# Editing a nanobody against the Fe-S metabolism protein SufE

The starting design was a nanobody that sat against a largely helical patch of the bacterial Fe-S metabolism protein SufE, leaning mostly on its CDR2 loop. All the structures and binding outcomes described here were computed, not measured in a laboratory.

Target sequence: METVNERIDQIVEEFVDLDGREKLELLLDFANRLPPLSADYLAKKENEDRRVHECQTSVFLWPEITDGSMQLVAEVAEEAPTVKGFVAILSEAVASRPQTEAQELPDDLLEKMGLADVLGMLRSRGLRAIVSRVRRELIDAE

Starting nanobody: QVQLVESGGGLVQAGGSLRLSCAASGSTSGILRMGWYRQAPGKQRELVAAILLGIEIDYADSVKGRFTLSRDNAKNTVYLQMNSLKPEDTAVYYCNVFESRNYWGQGTQVTVSS

Here is the predicted structure of the unmutated complex.
Amino acid sequence: METVNERIDQIVEEFVDLDGREKLELLLDFANRLPPLSADYLAKKENEDRRVHECQTSVFLWPEITDGSMQLVAEVAEEAPTVKGFVAILSEAVASRPQTEAQELPDDLLEKMGLADVLGMLRSRGLRAIVSRVRRELIDAE
Amino acid sequence: QVQLVESGGGLVQAGGSLRLSCAASGSTSGILRMGWYRQAPGKQRELVAAILLGIEIDYADSVKGRFTLSRDNAKNTVYLQMNSLKPEDTAVYYCNVFESRNYWGQGTQVTVSS
């Protein structure tokens, strides 16, 4: 059973040897793994303010703790598959791990993956905000 | 290895429109991102609009809703349609292309008079 740290290390290792194009293609592959919202979360979307307002891309996040285990439910606009892929990576990194491992999610994940130059300044800023928000909310969840 | 040809700048009255174009040629098959930056006198160069992978578009907040970035993939050309221009949009506009590194055009002056 891999910890959040171990999952992050493996993901970073997958990216470090790739060039910019290969990194973006891998993100698109991850985007295909993010499941669509269930009916329950579609209802929550209409009734809760879960949009990440720091992002130009439409991103909705539900970082949640269930029976002490983390999950990240999310919706990302279809026209932004690189953002969707990054969010899918975050979701897989924390899935089913104890809340105590929330602090293992690094604030600088984007930089560790070497994505900042490839994505550009505005998009990188938005993704950093997503990481920070997910980390904070999982740590602070009751 | 990437050459950039910019056009479309000029002088225009406030409320007017301009269309900038930038054509990329040379070793263009690896281009990941294309767009426009601008630099006004005494200010840092700032992003105006960029398109990643030909599909994902970002705009600076100051231009959103007024400027539209589009790309002709067959020609490796980006266009910036600038509507409802304001004196604050006065700047040198630079075409930018990213492959493994950034390539920059020479810049084209846009001047918006009140």
């Amino acid at each position: 059973m891999e910890t959040v740290n171990e999952r992050i290390d493996q993901i970073v290792e997958e990216f470090v040897d790739l060039d910019g194009r290969e990194k973006l293609e891998l993100l698109l592959d991850f985007a295909n793994r993010l499941p669509p919202l269930s009916a329950d979360y579609l209802a929550k979307k209409e009734n809760e303010d879960r949009r990440v307002h720091e992002c130009q891309t439409s991103v909705f996040l539900w970082p949640e703790i269930t029976d002490g285990s983390m999950q990240l439910v999310a919706e990302v606009a279809e026209e932004a598959p690189t953002v969707k892929g990054f969010v899918a990576i975050l979701s897989e990194a924390v899935a089913s791990r104890p809340q105590t491992e929330a602090q293992e999610l690094p604030d600088d994940l984007l930089e560790k993956m070497g994505l900042a130059d490839v994505l550009g300044m505005l998009r990188s800023r938005g993704l950093r905000a997503i990481v920070s928000r997910v980390r904070r909310e999982l740590i602070d969840a009751e | 290895q990437v050459q950039l040809v910019e056009s479309g700048g000029g002088l225009v009255q406030a409320g007017g429109s301009l269309r900038l174009s930038c054509a990329a040629s040379g070793s263009t098959s690896g281009i990941l991102r294309m767009g426009w930056y601008r630099q006004a006198p005494g200010k840092q160069r700032e992003l105006v609009a960029a398109i990643l992978l030909g599909i994902e578009i970002d705009y600076a907040d100051s231009v959103k809703g007024r400027f539209t970035l589009s790309r002709d993939n067959a020609k490796n050309t980006v266009y910036l349609q600038m509507n409802s221009l304001k004196p604050e949009d006065t700047a040198v506009y630079y075409c930018n292309v990213f492959e493994s590194r950034n390539y920059w055009g020479q810049g084209t002056q846009v001047t918006v008079s009140s």

Residues are numbered sequentially along each chain, without an antibody scheme. In CDR2, Leu52 lay against target Leu24 and Thr82, Leu53 against Leu24 and Leu28, and Ile55 against Pro81. Binder Glu56 hydrogen-bonded to target Thr82 and, like binder Asp58, formed a salt bridge with target Arg123.

In CDR1, Leu32 touched target Gly20, Arg21 and Leu24, while Arg33 hydrogen-bonded to the backbone of target Asp117 and Val118. Phe98 in CDR3 rested on that same pair, and framework Leu47 met target Leu122. This design was the first baseline, the running best against which each variant was judged.

## Tyr59Ile and Phe98Ile

The calculation disfavored Tyr59Ile with Phe98Ile. The backbone of binder Tyr59 had bonded to target Gln56, and the Phe98 ring had covered target Asp117 and Val118. With both aromatics gone, the nanobody could not be placed reliably, so no new contacts explained the result.

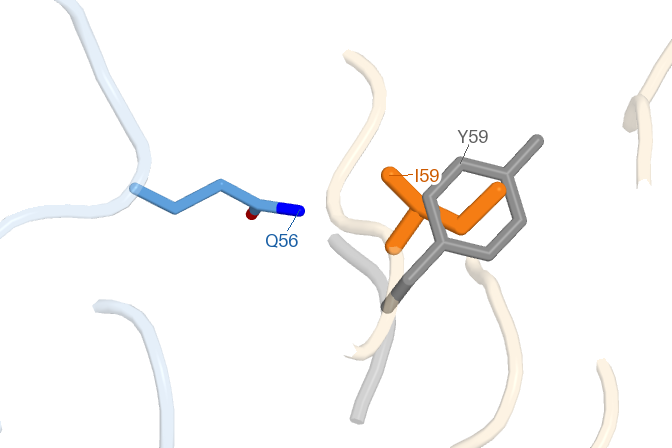
Tyr59Ile is shown beside target Gln56, with the old side chain gray, the new one orange and the target blue. Dashes in these pictures mark polar contacts in a single prediction; the text follows the consensus of the predictions, so the two can differ.

## Leu32Ala and Phe98Tyr

With Leu32Ala and Phe98Tyr, the modelled interaction got much stronger. Binder Ala32 kept target Gly20 and Arg21 but released Leu24, while Tyr98 kept the phenylalanine's partners. In CDR2, Leu52 newly reached target Arg123, and Leu53 reached target Arg21 and Glu25. A smaller residue 32 may have let that loop settle closer, although the tyrosine could also have contributed. Both edits entered the baseline.

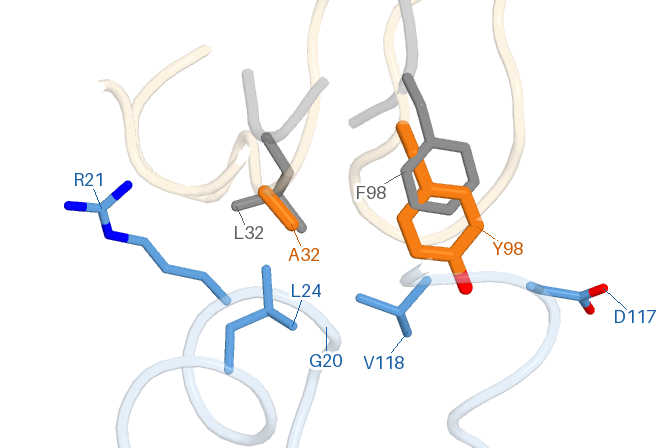
Leu32Ala and Phe98Tyr appear with target Gly20, Arg21, Leu24, Asp117 and Val118.

## Ala32Ser and Glu56Asp

Together, Ala32Ser and Glu56Asp were expected to hurt. Binder Ser32 added contact with target Leu24, and Asp56 preserved the hydrogen bonds to target Thr82 and the salt bridge to Arg123. The contacts offered no clear cause, though a shorter acid might make those bonds with poorer geometry.

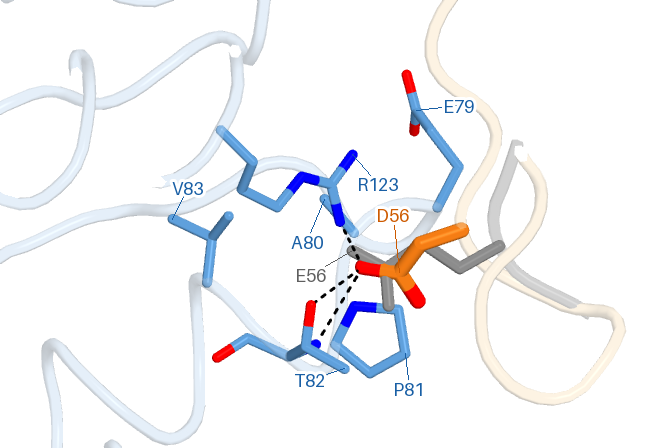
Glu56Asp is shown with target Glu79 through Val83 and Arg123.

## Leu52Phe and Glu99Met

The variant carrying Leu52Phe and Glu99Met was expected to be a stronger binder. Its Phe52 held on to target Leu24 and Arg123 and also reached Leu119, whereas residue 99 only grazed target Gly20 before and after. A larger ring spanning two target leucines was a plausible explanation, but neither edit was tested alone. Both were carried forward.

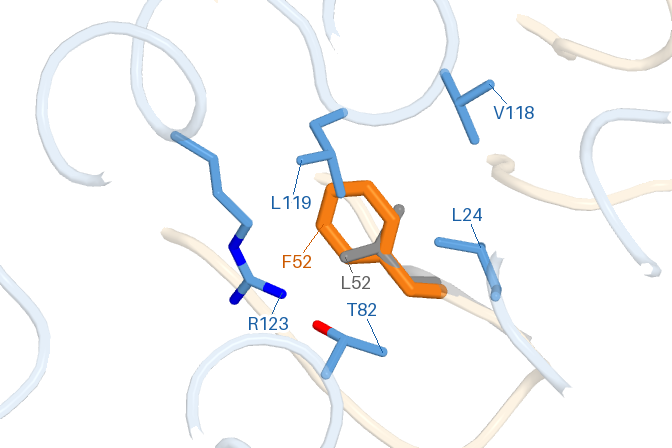
Leu52Phe appears among target Leu24, Thr82, Val118, Leu119 and Arg123.

## Phe52Met and Tyr98Lys

Phe52Met with Tyr98Lys was strongly disfavored by the calculation. Binder Met52 still touched target Leu24 and Leu119 but lost Arg123. Binder Lys98 gained a salt bridge to target Asp117 while giving up Val118. The new charge pair apparently could not make up for replacing two broad rings with flexible chains.

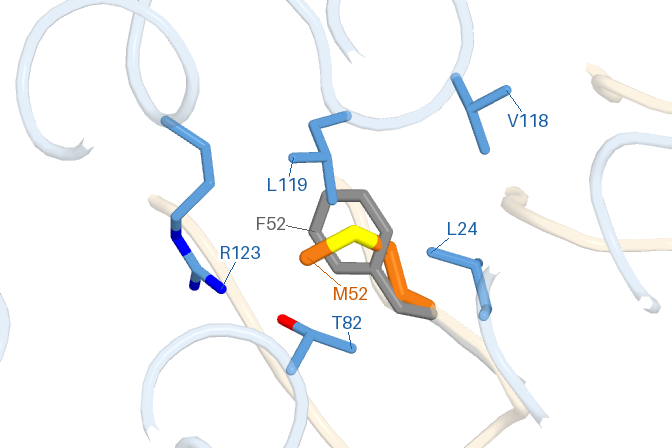
Phe52Met appears among target Leu24, Thr82, Val118, Leu119 and Arg123.

## Arg33Asn and Asp58Asn

After Arg33Asn and Asp58Asn, the modelled interaction got much weaker. Binder Arg33 had bonded to the target backbone at Asp117 and Val118, and Asp58 had paired with target Arg123. Asparagine lacks arginine's reach and aspartate's charge, either of which may have mattered, but the variant's position was too uncertain to tell.

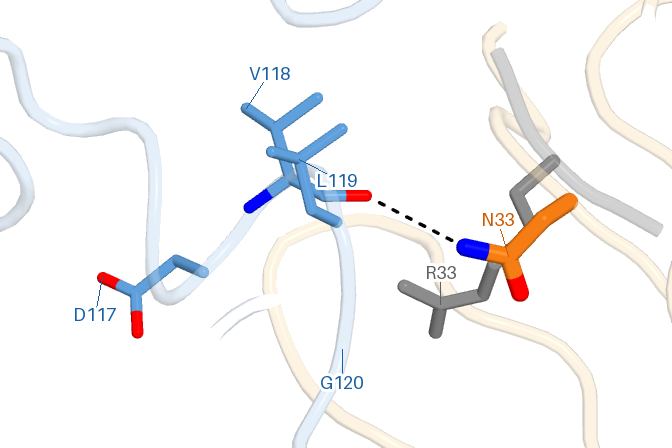
Arg33Asn is shown with target Asp117 through Gly120.

## Ser29Lys and Leu53Lys

Ser29Lys and Leu53Lys were expected to hurt considerably. Binder Leu53 had lain across target Arg21, Leu24, Glu25 and Leu28. Lysine there kept Leu24 and made a salt bridge to Glu25, but lost Leu28 and brought a positive charge near Arg21. Binder Ile31 and Ala32 also lost their hold on that arginine, which residue 29 still only brushed. Repulsion and lost packing probably outweighed the bridge.

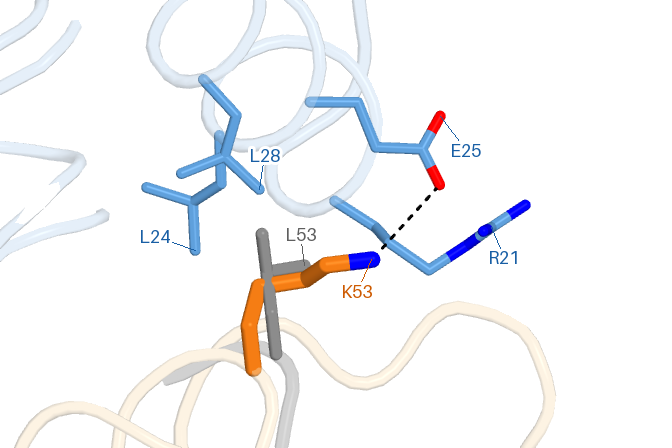
Leu53Lys appears with target Arg21, Leu24, Glu25 and Leu28.

## Ile55Leu and Glu56Gln

Combining Ile55Leu with Glu56Gln was expected to give a weaker binder. In the baseline, Ile55 rested on target Leu28, which leucine scarcely reached. The glutamine at binder position 56 kept the hydrogen bonds to target Thr82 but lost the Arg123 salt bridge, and binder Phe52 slipped off Arg123 too. Lost charge and looser packing could each have played a part.

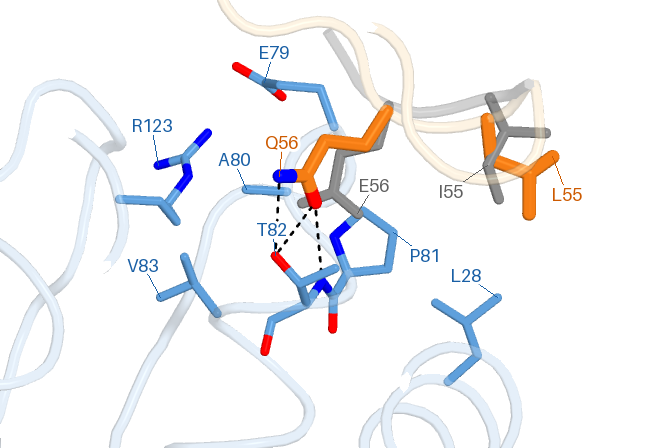
Glu56Gln and Ile55Leu are shown with target Leu28, Glu79 through Val83, and Arg123.

## Ala32Val and Leu53Ile

The pairing of Ala32Val and Leu53Ile was disfavored by the calculation. Binder Val32 picked up target Leu24, but Ile53 traded all of leucine's packing for a backbone hydrogen bond to target Arg21. Elsewhere contacts came and went, with binder Phe52 and Glu56 no longer pressing against target Arg123. Both new side chains branch close to the backbone, a shape that may fit this helix poorly.

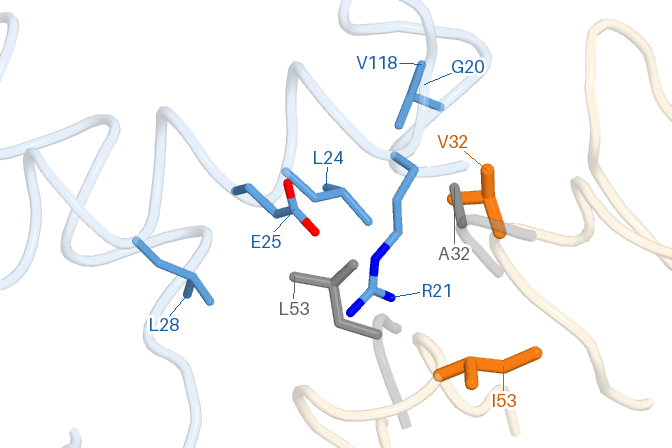
Ala32Val and Leu53Ile appear with target Gly20, Arg21, Leu24, Glu25, Leu28 and Val118.

## Leu53Glu and Tyr59Val

With Leu53Glu and Tyr59Val, the nanobody was expected to be a far weaker binder. No dependable arrangement of the complex emerged. Binder Tyr59 had only skimmed target Gln56 and Leu122, whereas Leu53 had been well seated. An acid there would plausibly sit badly near target Leu24, Leu28 and the negative Glu25, though the valine could not be ruled out.

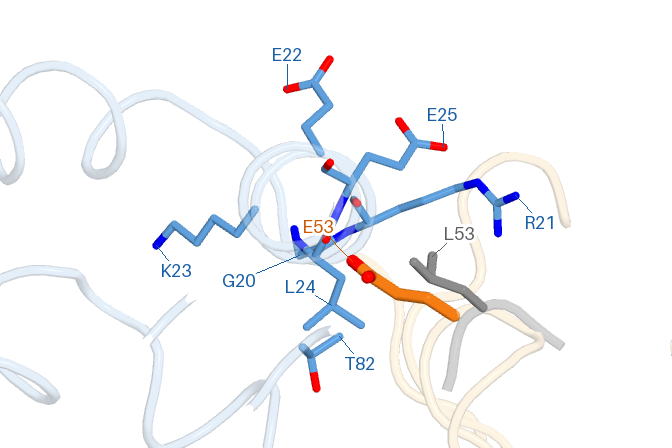
Leu53Glu, laid onto the earlier design's pose, is shown with target Gly20 through Glu25 and Thr82.

## Leu53Arg and Tyr59Lys

Leu53Arg plus Tyr59Lys was heavily disfavored by the calculation. The new contacts could not be read with confidence. Like lysine and glutamate, arginine put a charge where binder Leu53 had met the target's leucines, and it might also have repelled target Arg21. Losing the lightly touching Tyr59 may have added to the cost.

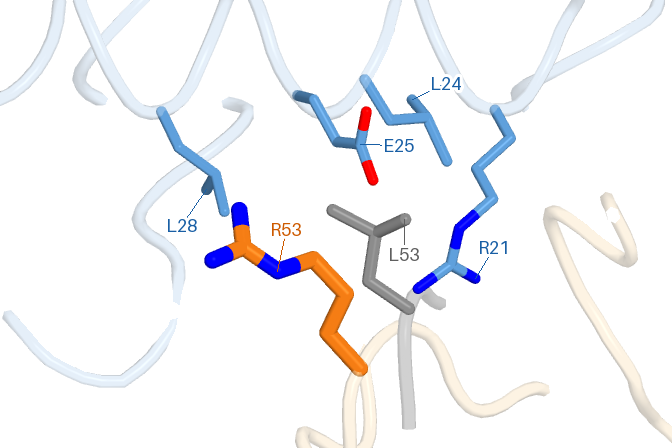
Leu53Arg, laid onto the earlier design's pose, is shown with target Arg21, Leu24, Glu25 and Leu28.

## Ile55Phe and Asp58Glu

Ile55Phe and Asp58Glu were expected to help. Binder Phe55 kept target Leu28 and added Pro81, a natural partner for an aromatic ring. Binder Glu58 exchanged the salt bridge with target Arg123 for a hydrogen bond to its backbone, and leaned on Leu122. Binder Glu56 stopped packing against Arg123 but retained its salt bridge. The extra reach of either new residue may have paid off, and both joined the baseline.

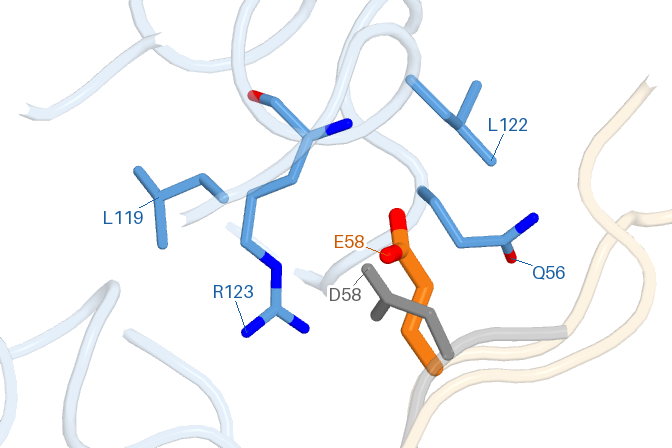
Asp58Glu appears with target Gln56, Leu119, Leu122 and Arg123.

## Ile31Phe and Arg33Tyr

Ile31Phe and Arg33Tyr made the modelled interaction much weaker. Binder residue 31 kept its backbone bond to target Arg21. Tyr33 lay against target Val118 and Gly120 but lacked arginine's bonds to the target backbone. Among other shifts, binder Glu58 left target Leu122 and formed a salt bridge with Arg123. New hydrogen bonds from the framework apparently did not compensate for the losses.

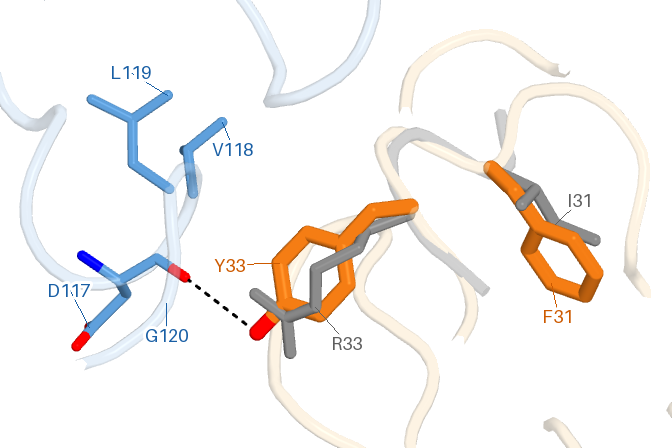
Arg33Tyr and Ile31Phe are shown with target Asp117 through Gly120.

## Gly30Tyr and Phe55Leu

Gly30Tyr with Phe55Leu was disfavored by the calculation. Binder Tyr30 merely brushed target Asp19 and Arg21, adding little to glycine's faint contact. Leu55 found no lasting partner where phenylalanine had spanned target Leu28 and Pro81, which seemed the likelier cost.

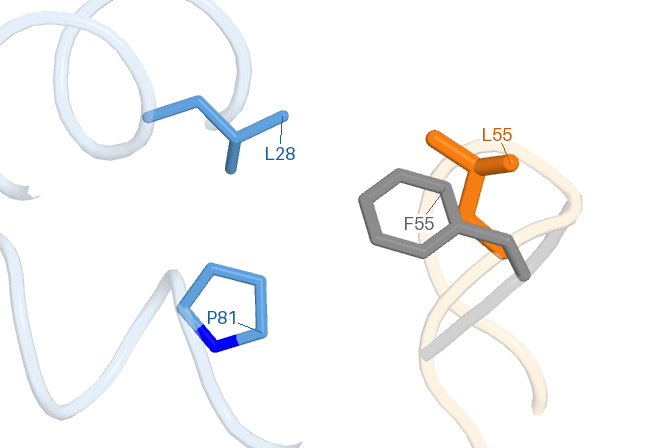
Phe55Leu appears with target Leu28 and Pro81.

## Ser29Thr and Gly30Leu

Ser29Thr and Gly30Leu left the modelled interaction about the same. Both binder positions stayed in glancing contact with target Arg21, and Leu30 just reached Asp19. This stretch of CDR1 seemed too peripheral for these edits to matter, and neither was kept.

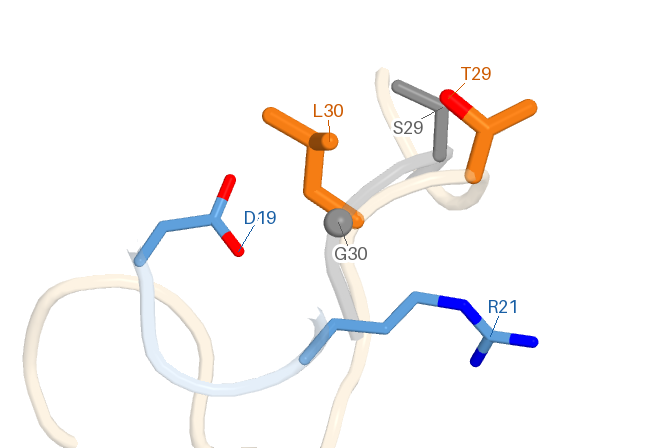
Gly30Leu and Ser29Thr are shown with target Asp19 and Arg21.

## Ser29Arg and Phe55Asp

The Ser29Arg and Phe55Asp variant was expected to be a much weaker binder. Neither new side chain held a stable contact. Binder Phe52 also lost target Arg123 and Leu53 lost target Leu28, although Glu58 gained a salt bridge to Arg123. Replacing a ring with an acid beside a nonpolar patch may have loosened the neighboring CDR2 packing.

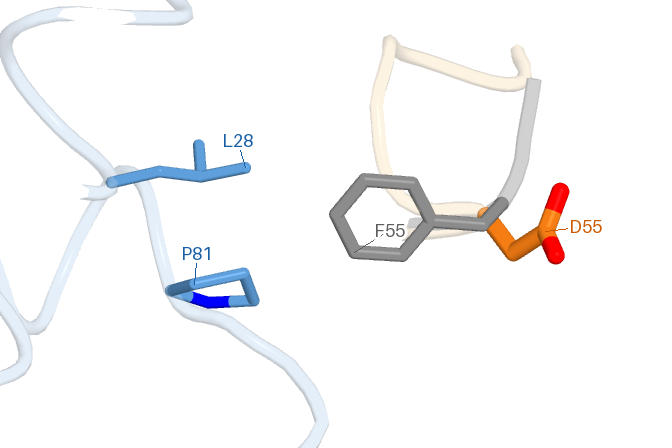
Phe55Asp appears with target Leu28 and Pro81.

## Ile31Tyr and Ala32Ser

With Ile31Tyr and Ala32Ser, the modelled interaction got weaker. Binder Tyr31 retained the backbone bond to target Arg21, and Ser32 added target Leu24, so no lost contact explained it. Leucine, valine and serine at position 32 all touched Leu24, hinting at crowding there, but each comparison included another edit.

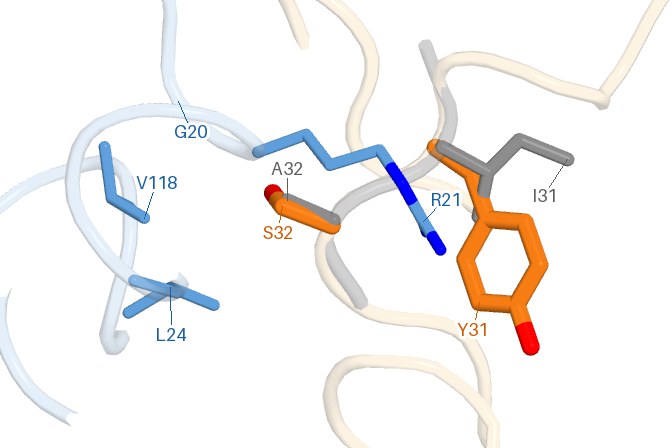
Ala32Ser and Ile31Tyr are shown with target Gly20, Arg21, Leu24 and Val118.

## Ser29Asp and Phe52Asp

Ser29Asp and Phe52Asp were expected to hurt severely. The model gave no trustworthy placement for this variant. Binder Ser29 had hardly met target Arg21, while Phe52 had nestled against target Leu24, Leu119 and Arg123. Putting a small, charged side chain between those leucines was the more probable cause.

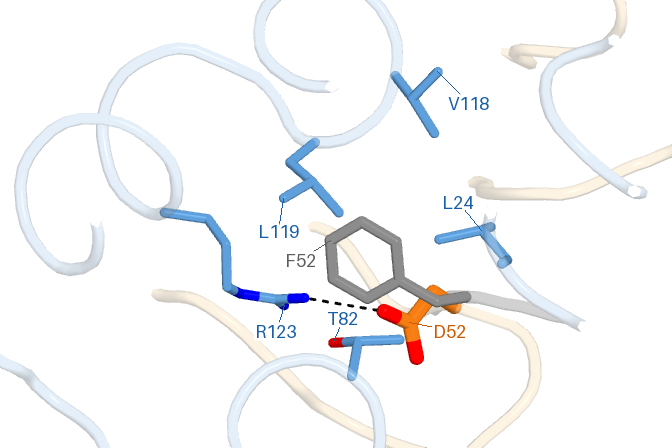
Phe52Asp appears among target Leu24, Thr82, Val118, Leu119 and Arg123.

## The resulting design and what SufE asks of a binder

The best design carried Leu32Ala, Leu52Phe, Ile55Phe, Asp58Glu, Phe98Tyr and Glu99Met. Its interface was predicted with confidence, and it was expected to be a far stronger binder than the start.

Final nanobody: QVQLVESGGGLVQAGGSLRLSCAASGSTSGIARMGWYRQAPGKQRELVAAIFLGFEIEYADSVKGRFTLSRDNAKNTVYLQMNSLKPEDTAVYYCNVYMSRNYWGQGTQVTVSS

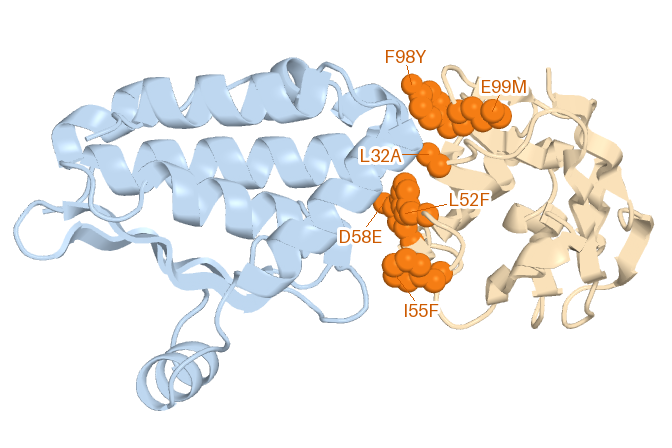
The whole final complex shows the target in pale blue, the binder in pale orange, and side chains that differ from the start as orange spheres.

The predictions favored a nonpolar CDR2 face: Phe52 against target Leu24 and Leu119, Leu53 along the target helix from Arg21 to Leu28, and Phe55 across target Leu28 and Pro81. Around it they favored long polar side chains, with binder Glu56 holding target Thr82 and Arg123, Glu58 reaching the Arg123 backbone, and Arg33 reaching the backbone of target Asp117 and Val118. A small alanine at binder position 32 and an aromatic ring at 98 completed the fit, while positions 29, 30 and 99 stayed at the margin.

Because edits came in pairs, these individual preferences remained inferences. The predictions argued against charge at binder positions 52, 53 and 55, against replacing Arg33 or the ring at 98, and against shortening or neutralizing Glu56. They favored keeping well-fitted nonpolar packing over trading it for a new salt bridge.